Interviewer: The target is the RQC P-site tRNA stabilizing factor from the Terrabacteria group.

Target sequence: MRLDRYLKVSRLIKRRSVAKEVADGGSIFVNGRVAKPSTEVKIGDELELKLGRNIIGVKVVLLLDHADVLQAEEMYEILYQESMTERRS

Starting nanobody: QVQLVESGGGSVQAGGSLRLSCAASGVTGIIKAMGWFRQAPGKQREFVAAIIWSKGNTYYADSVKGRFTITRDNAKNTMYLQMDSLKPEDTAVYYCNALIRYPSGKWVNYWGQGTQVTVSS

Modelled complex:
Amino acid sequence: MRLDRYLKVSRLIKRRSVAKEVADGGSIFVNGRVAKPSTEVKIGDELELKLGRNIIGVKVVLLLDHADVLQAEEMYEILYQESMTERRS
Amino acid sequence: QVQLVESGGGSVQAGGSLRLSCAASGVTGIIKAMGWFRQAPGKQREFVAAIIWSKGNTYYADSVKGRFTITRDNAKNTMYLQMDSLKPEDTAVYYCNALIRYPSGKWVNYWGQGTQVTVSS
Repeated sequence: MRLDRYLKVSRLIKRRSVAKEVADGGSIFVNGRVAKPSTEVKIGDELELKLGRNIIGVKVVLLLDHADVLQAEEMYEILYQESMTERRS
Repeated sequence: QVQLVESGGGSVQAGGSLRLSCAASGVTGIIKAMGWFRQAPGKQREFVAAIIWSKGNTYYADSVKGRFTITRDNAKNTMYLQMDSLKPEDTAVYYCNALIRYPSGKWVNYWGQGTQVTVSS
């Protein structure tokens, strides 16, 4: 499954256009390697999303083509979350 | 050591049925999900069906929905795939998959050896 589609269906990034922009900006990693919107996502992959000041790590559990809100939450498990809000200039 | 053992593959005419089984042995972690994938010669491996182990929720590829049914036996760490109304397009090697989490925080994705399903017209 394409990374940008996975992020949209799983609702990790609600808008696919935003998912494409974030991935193109080098802010998404798949198994420790920087990913593109077209990067293939597989069950068991570890994703790291750098979304502004937030870093979210998830494990891919399911690859569904379509999901409602509850089903979308079953597609991944959160491994870690970090907020980088401590510095202002 | 986790092992996934598939069984129930074989040959059948179009419109027929087969039932696949996958038994997981040596499991010391927590099974998060199990599923079936298939690969036809010269094609990429594709998703068929999955089950979330704790809740029992099931999911299917569009190409098999309404014809295939995934079930589980929690006590035996075994899942099943009932395949009805089989078509020649269902011909493939079918692989069992399990995603297991360990107390260490490690996640491991296990695969079976595969079982051949052949549907002749």

Designer: Every structure and outcome here is a model's prediction, and none is an experimental measurement.

Interviewer: With each chain numbered sequentially, the binder's CDR2 Lys55 forms a salt bridge with target Glu74, and its CDR3 Asn109 hydrogen-bonds to target Ile43's backbone. Is p.Lys55Arg/p.Asn109Asp predicted to bind more tightly than the start?

Designer: No, less tightly, with no reliable pose. Aspartate's side chain cannot donate a hydrogen bond, which may matter, but either edit could be responsible.

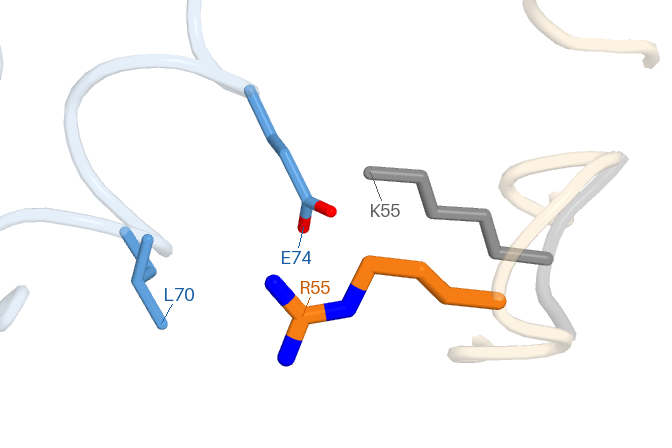
Binder p.Lys55Arg near target Leu70 and Glu74, with the old side chain gray, the new orange and target residues blue. Only one of the repeated predictions is pictured each time, with dashes for its possible hydrogen bonds; the discussion ignores those that don't recur across predictions.

Interviewer: CDR2 Tyr59 rests against target Leu62, Leu64 and Gln71, while CDR3 Arg101 pairs with target Glu77. Does p.Tyr59Gln/p.Arg101Tyr lose affinity?

Designer: Yes, predicted affinity is lost, and the pose is uncertain. Giving up either the ring's packing or the charge pair could explain it.

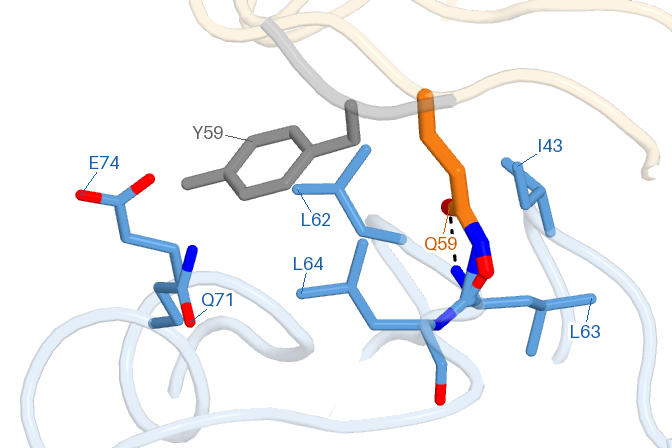
Binder p.Tyr59Gln near target Leu62, Leu64, Gln71 and Glu74.

Interviewer: CDR1 Ala33 grazes target Val61, and binder Lys55 pairs with target Glu74. Imagine p.Ala33Val/p.Lys55Ser. How would affinity compare?

Designer: It is predicted to be higher, making this the best design so far. Val33 packs against target Val61. Ser55 only brushes target Glu74, which gains hydrogen bonds from binder Asn57 and Tyr59. Both the added hydrophobic contact and the rearranged polar contacts may help.

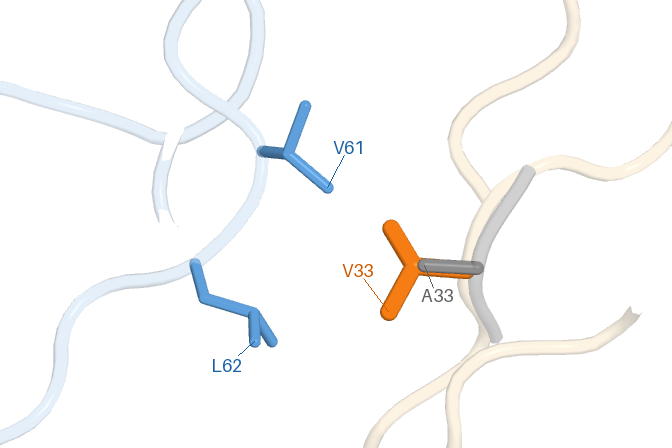
Binder p.Ala33Val near target Val61 and Leu62.

Interviewer: CDR2 Ile52 lies against target Leu62 and Glu74. Does p.Ile52Tyr bind more tightly than the best design so far?

Designer: No, far less tightly in the prediction. No dependable pose emerges, though the large ring may simply not fit.

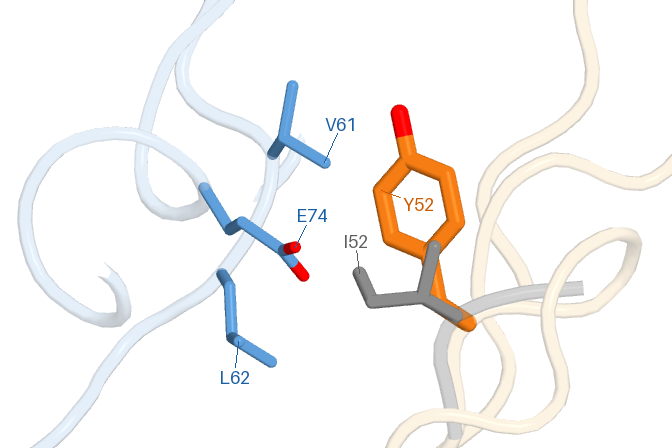
Binder p.Ile52Tyr near target Val61, Leu62 and Glu74.

Interviewer: Take that same Ile52 together with CDR3 Trp107, which covers target Lys59, Glu77 and Leu79. Does p.Ile52Leu/p.Trp107Tyr lose affinity?

Designer: Yes, much of the predicted affinity goes, and the binder's placement is unclear. Both edits are chemically conservative, so shape may matter at one or both sites.

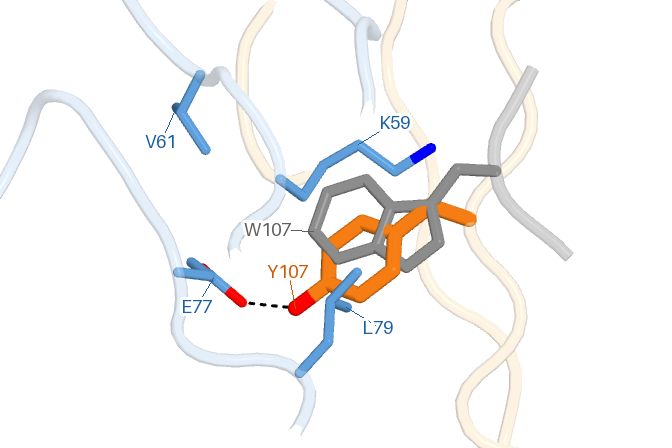
Binder p.Trp107Tyr near target Lys59, Val61, Glu77 and Leu79.

Interviewer: CDR3 Asn97 just reaches target Ile43. How would a version differing only by p.Asn97Gly compare?

Designer: Computed affinity is roughly unchanged, and Asn97 stays. Glycine makes no stable target contact, suggesting that the light touch contributes little.

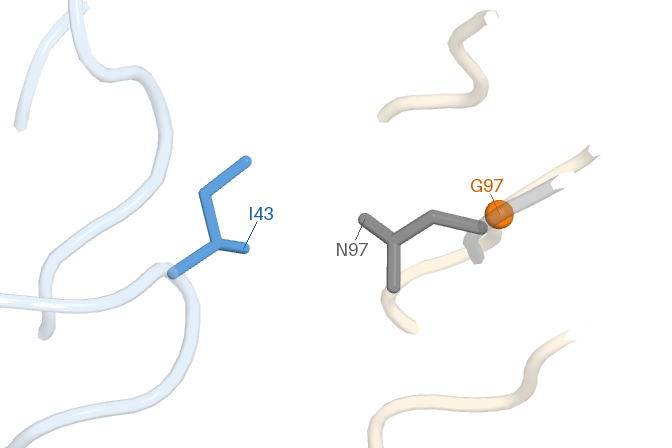
Binder p.Asn97Gly near target Ile43.

Interviewer: CDR2 Ser55 brushes target Glu74. Does p.Ser55Asn bind more tightly?

Designer: No, just as tightly as modelled, so serine stays. Asparagine hydrogen-bonds to Glu74, but the cost of displacing water may cancel the benefit.

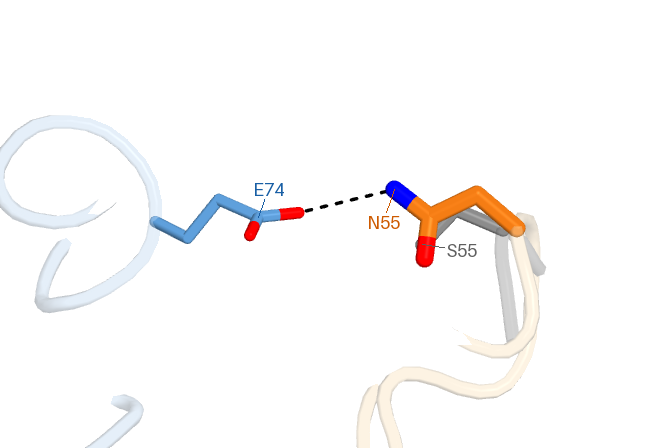
Binder p.Ser55Asn near target Glu74.

Interviewer: In the best design so far, CDR3 Arg101 only grazes target Glu77. Does p.Arg101Lys lose affinity?

Designer: No, it gains predicted affinity and is carried forward. Lysine forms a salt bridge with Glu77. The charge is unchanged, so its geometry probably suits this spot better.

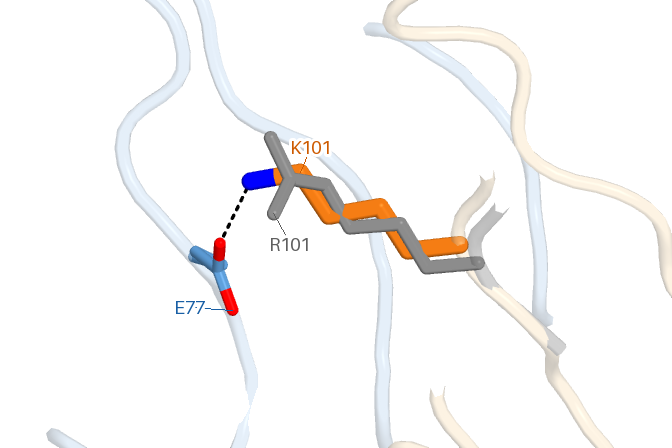
Binder p.Arg101Lys near target Glu77.

Interviewer: Binder Tyr59 now packs against target Leu62, Leu64, Gln71 and Glu74, hydrogen-bonding to the last. Imagine p.Tyr59Ala. How does it compare?

Designer: Expected affinity is far lower. Alanine retains only the contact with target Leu64, suggesting that a methyl group cannot span this mixed hydrophobic and polar patch.

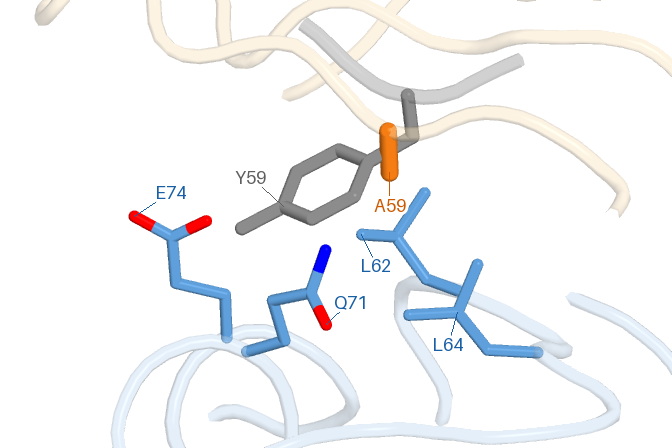
Binder p.Tyr59Ala near target Leu62, Leu64, Gln71 and Glu74.

Interviewer: CDR3 Tyr102 has no consistent target contact. Does p.Tyr102Leu tighten binding?

Designer: No, predicted binding is about as tight, and tyrosine stays. Leucine finds no lasting contact either. Binder Lys101 loses its salt bridge with target Glu77, so the contacts don't explain the even result.

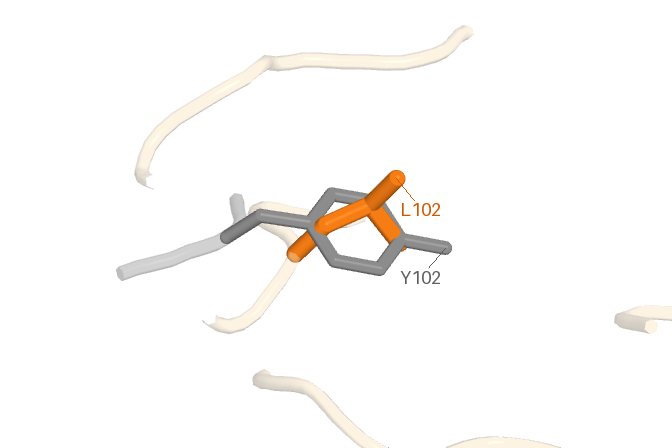
Binder p.Tyr102Leu, with no target residue close enough to draw.

Interviewer: In CDR3, Pro103 has no stable target contact, and Asn109 hydrogen-bonds to target Ile43's backbone. Does p.Pro103Ser/p.Asn109Tyr lose affinity?

Designer: No, computed affinity rises, and both edits are kept. Tyr109 packs against target Ile43, while Ser103 remains unengaged. A ring may suit that hydrophobic side chain, though removing proline could also relax the loop.

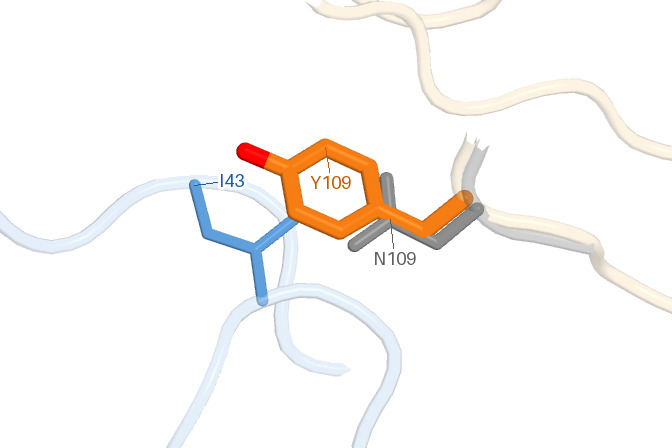
Binder p.Asn109Tyr near target Ile43.

Interviewer: Binder Tyr59 spans target Leu62, Leu64, Gln71 and Glu74, and binder Lys101 pairs with target Glu77. How would p.Tyr59Trp/p.Lys101Tyr compare?

Designer: Predicted affinity is far lower, without a trustworthy pose. Tryptophan may be too bulky, and tyrosine cannot replace lysine's charge, but the effects aren't separable.

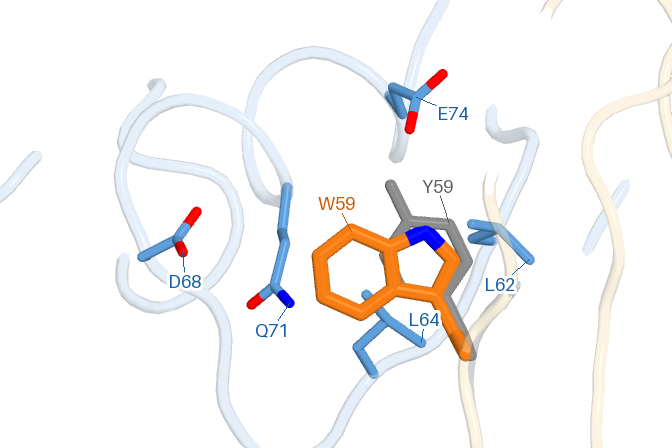
Binder p.Tyr59Trp, laid onto the earlier design's pose, near target Leu62, Leu64, Asp68, Gln71 and Glu74.

Interviewer: CDR3 Asn97 by now makes no regular target contact. Does p.Asn97Ser bind more tightly?

Designer: Yes, more tightly in the model, giving a new best design so far. Serine has no regular contact either, and framework Phe37 stops packing against target Ile43. The contacts don't explain this gain.

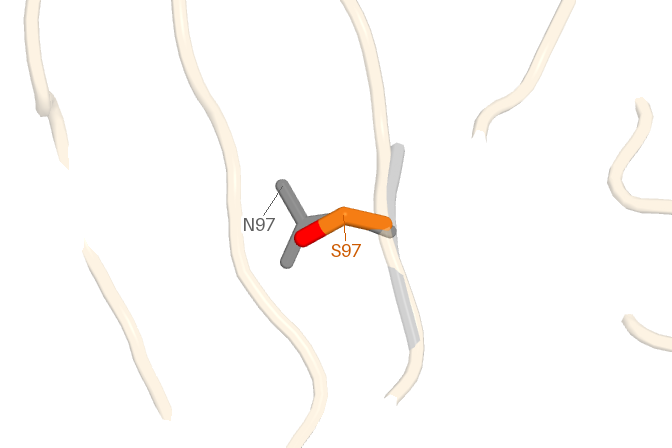
Binder p.Asn97Ser, with no target residue close enough to draw.

Interviewer: Binder Ile52 now leans on target Glu74, and binder Trp107 on target Lys59, Glu77 and Leu79. Does p.Ile52Met/p.Trp107Phe lose affinity?

Designer: Yes, predicted affinity falls. Both replacements touch the same partners, so a more flexible chain or a smaller ring may fit them less snugly.

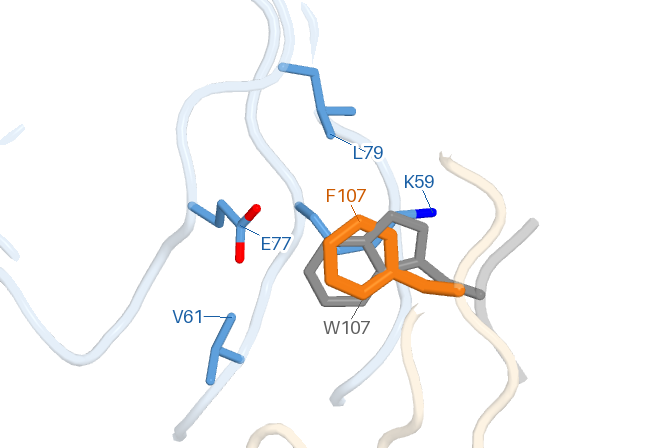
Binder p.Trp107Phe near target Lys59, Val61, Glu77 and Leu79.

Interviewer: CDR2 Ser55 now hydrogen-bonds to target Glu74. Imagine only p.Ser55Pro. What happens to affinity?

Designer: It is computed to be far lower. Proline makes no steady contact, and binder Ile52 also comes away from target Glu74. Proline cannot donate a hydrogen bond and may distort the loop.

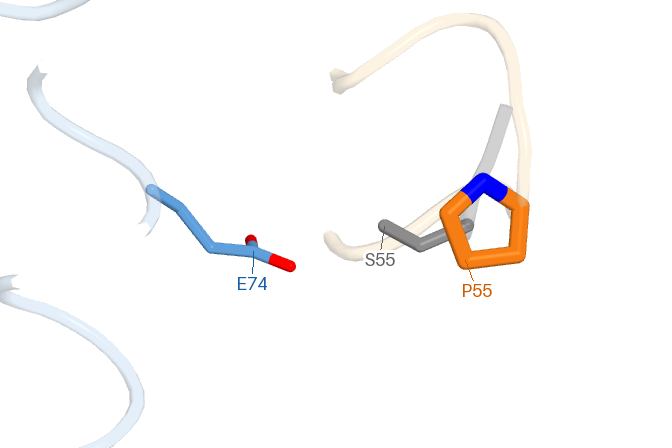
Binder p.Ser55Pro near target Glu74.

Interviewer: CDR2 Ala50 skims target Leu62, while binder Tyr59 covers its patch and hydrogen-bonds to target Glu74. Does p.Ala50Val/p.Tyr59Phe bind more tightly?

Designer: No, predicted binding is far weaker, and the pose is unresolved. Phenylalanine lacks the bonding hydroxyl, and valine could crowd the interface. Either might account for the loss.

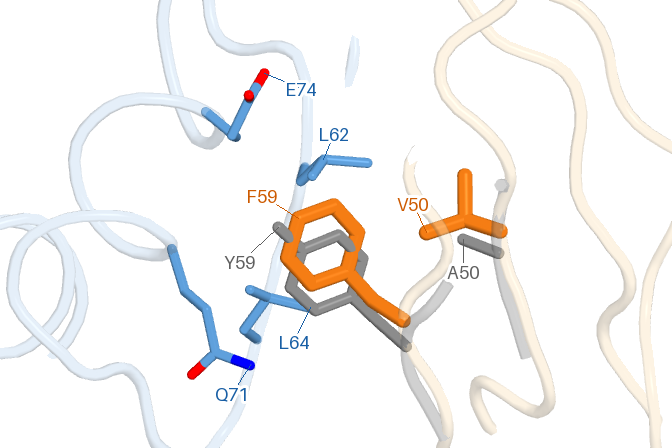
Binder p.Ala50Val/p.Tyr59Phe near target Leu62, Leu64, Gln71 and Glu74.

Interviewer: Starting from those same Tyr59 contacts, does p.Tyr59Gln alone lose affinity?

Designer: Yes, modelled affinity drops sharply. Glutamine packs against target Leu64 and Gln71 and hydrogen-bonds to Gln71 and Glu74. It misses target Leu62, however, and binder Ser55 loses its bond to target Glu74. Hydrogen bonds apparently cannot replace the ring's broad packing.

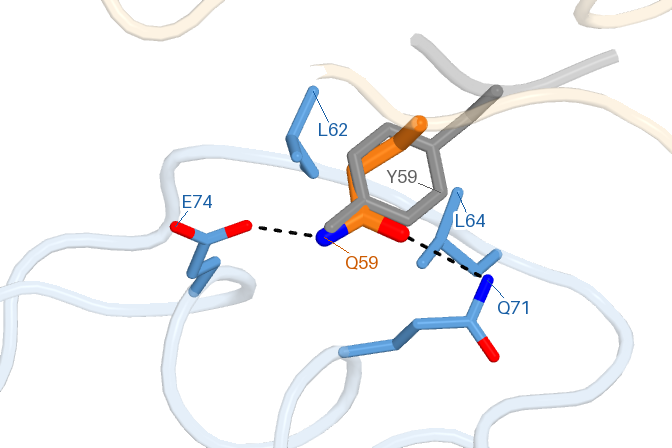
Binder p.Tyr59Gln near target Leu62, Leu64, Gln71 and Glu74.

Interviewer: CDR3 Trp107 covers target Lys59, Glu77 and Leu79, and binder Tyr109 meets target Ile43. How would p.Trp107Tyr/p.Tyr109Phe compare?

Designer: Expected affinity is far lower. Both rings keep their partners, and Tyr107 adds a hydrogen bond to target Glu77, but binder Lys101 loses its salt bridge there. That exchange, the smaller ring at 107 or the missing hydroxyl at 109 could be costly.

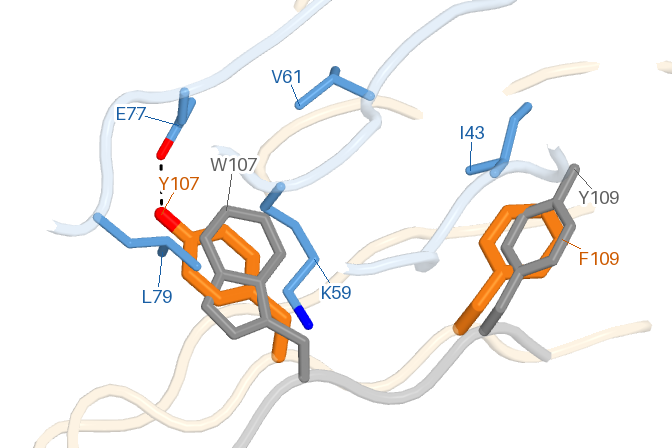
Binder p.Trp107Tyr/p.Tyr109Phe near target Ile43, Lys59, Val61, Glu77 and Leu79.

Interviewer: CDR3 Ser97 has no lasting target contact, while binder Tyr109 rests on target Ile43. Does p.Ser97Asn/p.Tyr109Thr bind more tightly?

Designer: No, far less tightly by prediction. Asn97 grazes target Ile43, and Thr109 only skims target Ile43 and Gly44, although binder Phe37 regains its packing on Ile43. Reversing a favorable edit and removing the ring probably both contribute.

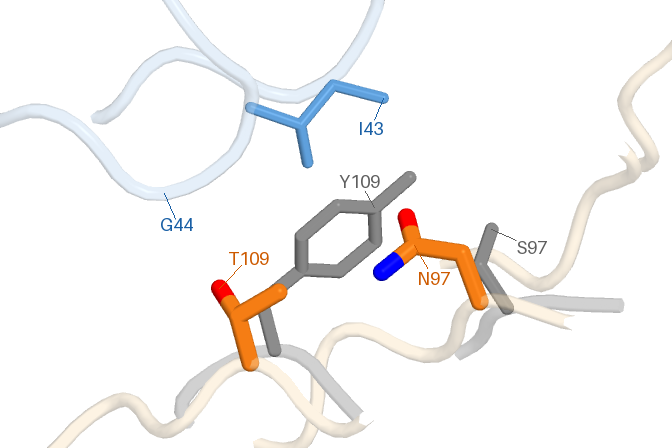
Binder p.Ser97Asn/p.Tyr109Thr near target Ile43 and Gly44.

Interviewer: Which design is best overall?

Designer: The one carrying p.Ala33Val/p.Lys55Ser/p.Asn97Ser/p.Arg101Lys/p.Pro103Ser/p.Asn109Tyr. It is predicted to bind far better than the start, with a confidently modelled interface.

Its sequence: QVQLVESGGGSVQAGGSLRLSCAASGVTGIIKVMGWFRQAPGKQREFVAAIIWSSGNTYYADSVKGRFTITRDNAKNTMYLQMDSLKPEDTAVYYCSALIKYSSGKWVYYWGQGTQVTVSS

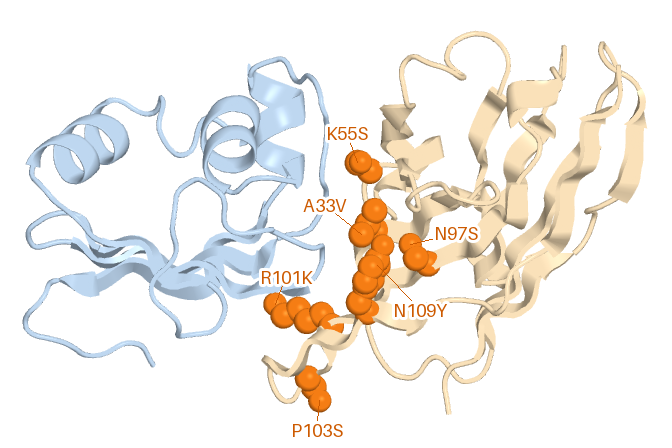
The final complex, with the target pale blue, the binder pale orange and side chains differing from the start as orange spheres.

Interviewer: What does this target want from a binder?

Designer: The predictions favor broad packing on its hydrophobic residues and well-placed partners for two glutamates. In CDR2, that means tyrosine at 59, spanning target Leu62, Leu64 and Gln71 and joining binder Ser55 and Asn57 in hydrogen-bonding to target Glu74. Isoleucine suits binder position 52, and asparagine is tolerated at 55.

Target Glu77 takes positive charges from binder Lys32 and Lys101, while binder Trp107 lays a large ring across it and target Lys59 and Leu79. Binder Val33 and Leu99 cover target Val61, and binder Leu99 and Tyr109 cover target Ile43. Framework Asp62 hydrogen-bonds to target His66. Serine is favored at binder position 97, for no reason the contacts reveal.

The predictions argue against alanine or glutamine at binder position 59, tyrosine at 52 and proline at 55. Smaller rings at 107, tyrosine at 101 and other aromatics at 59 also fare poorly, though that evidence, like the support for Val33 and Tyr109, comes only from paired edits.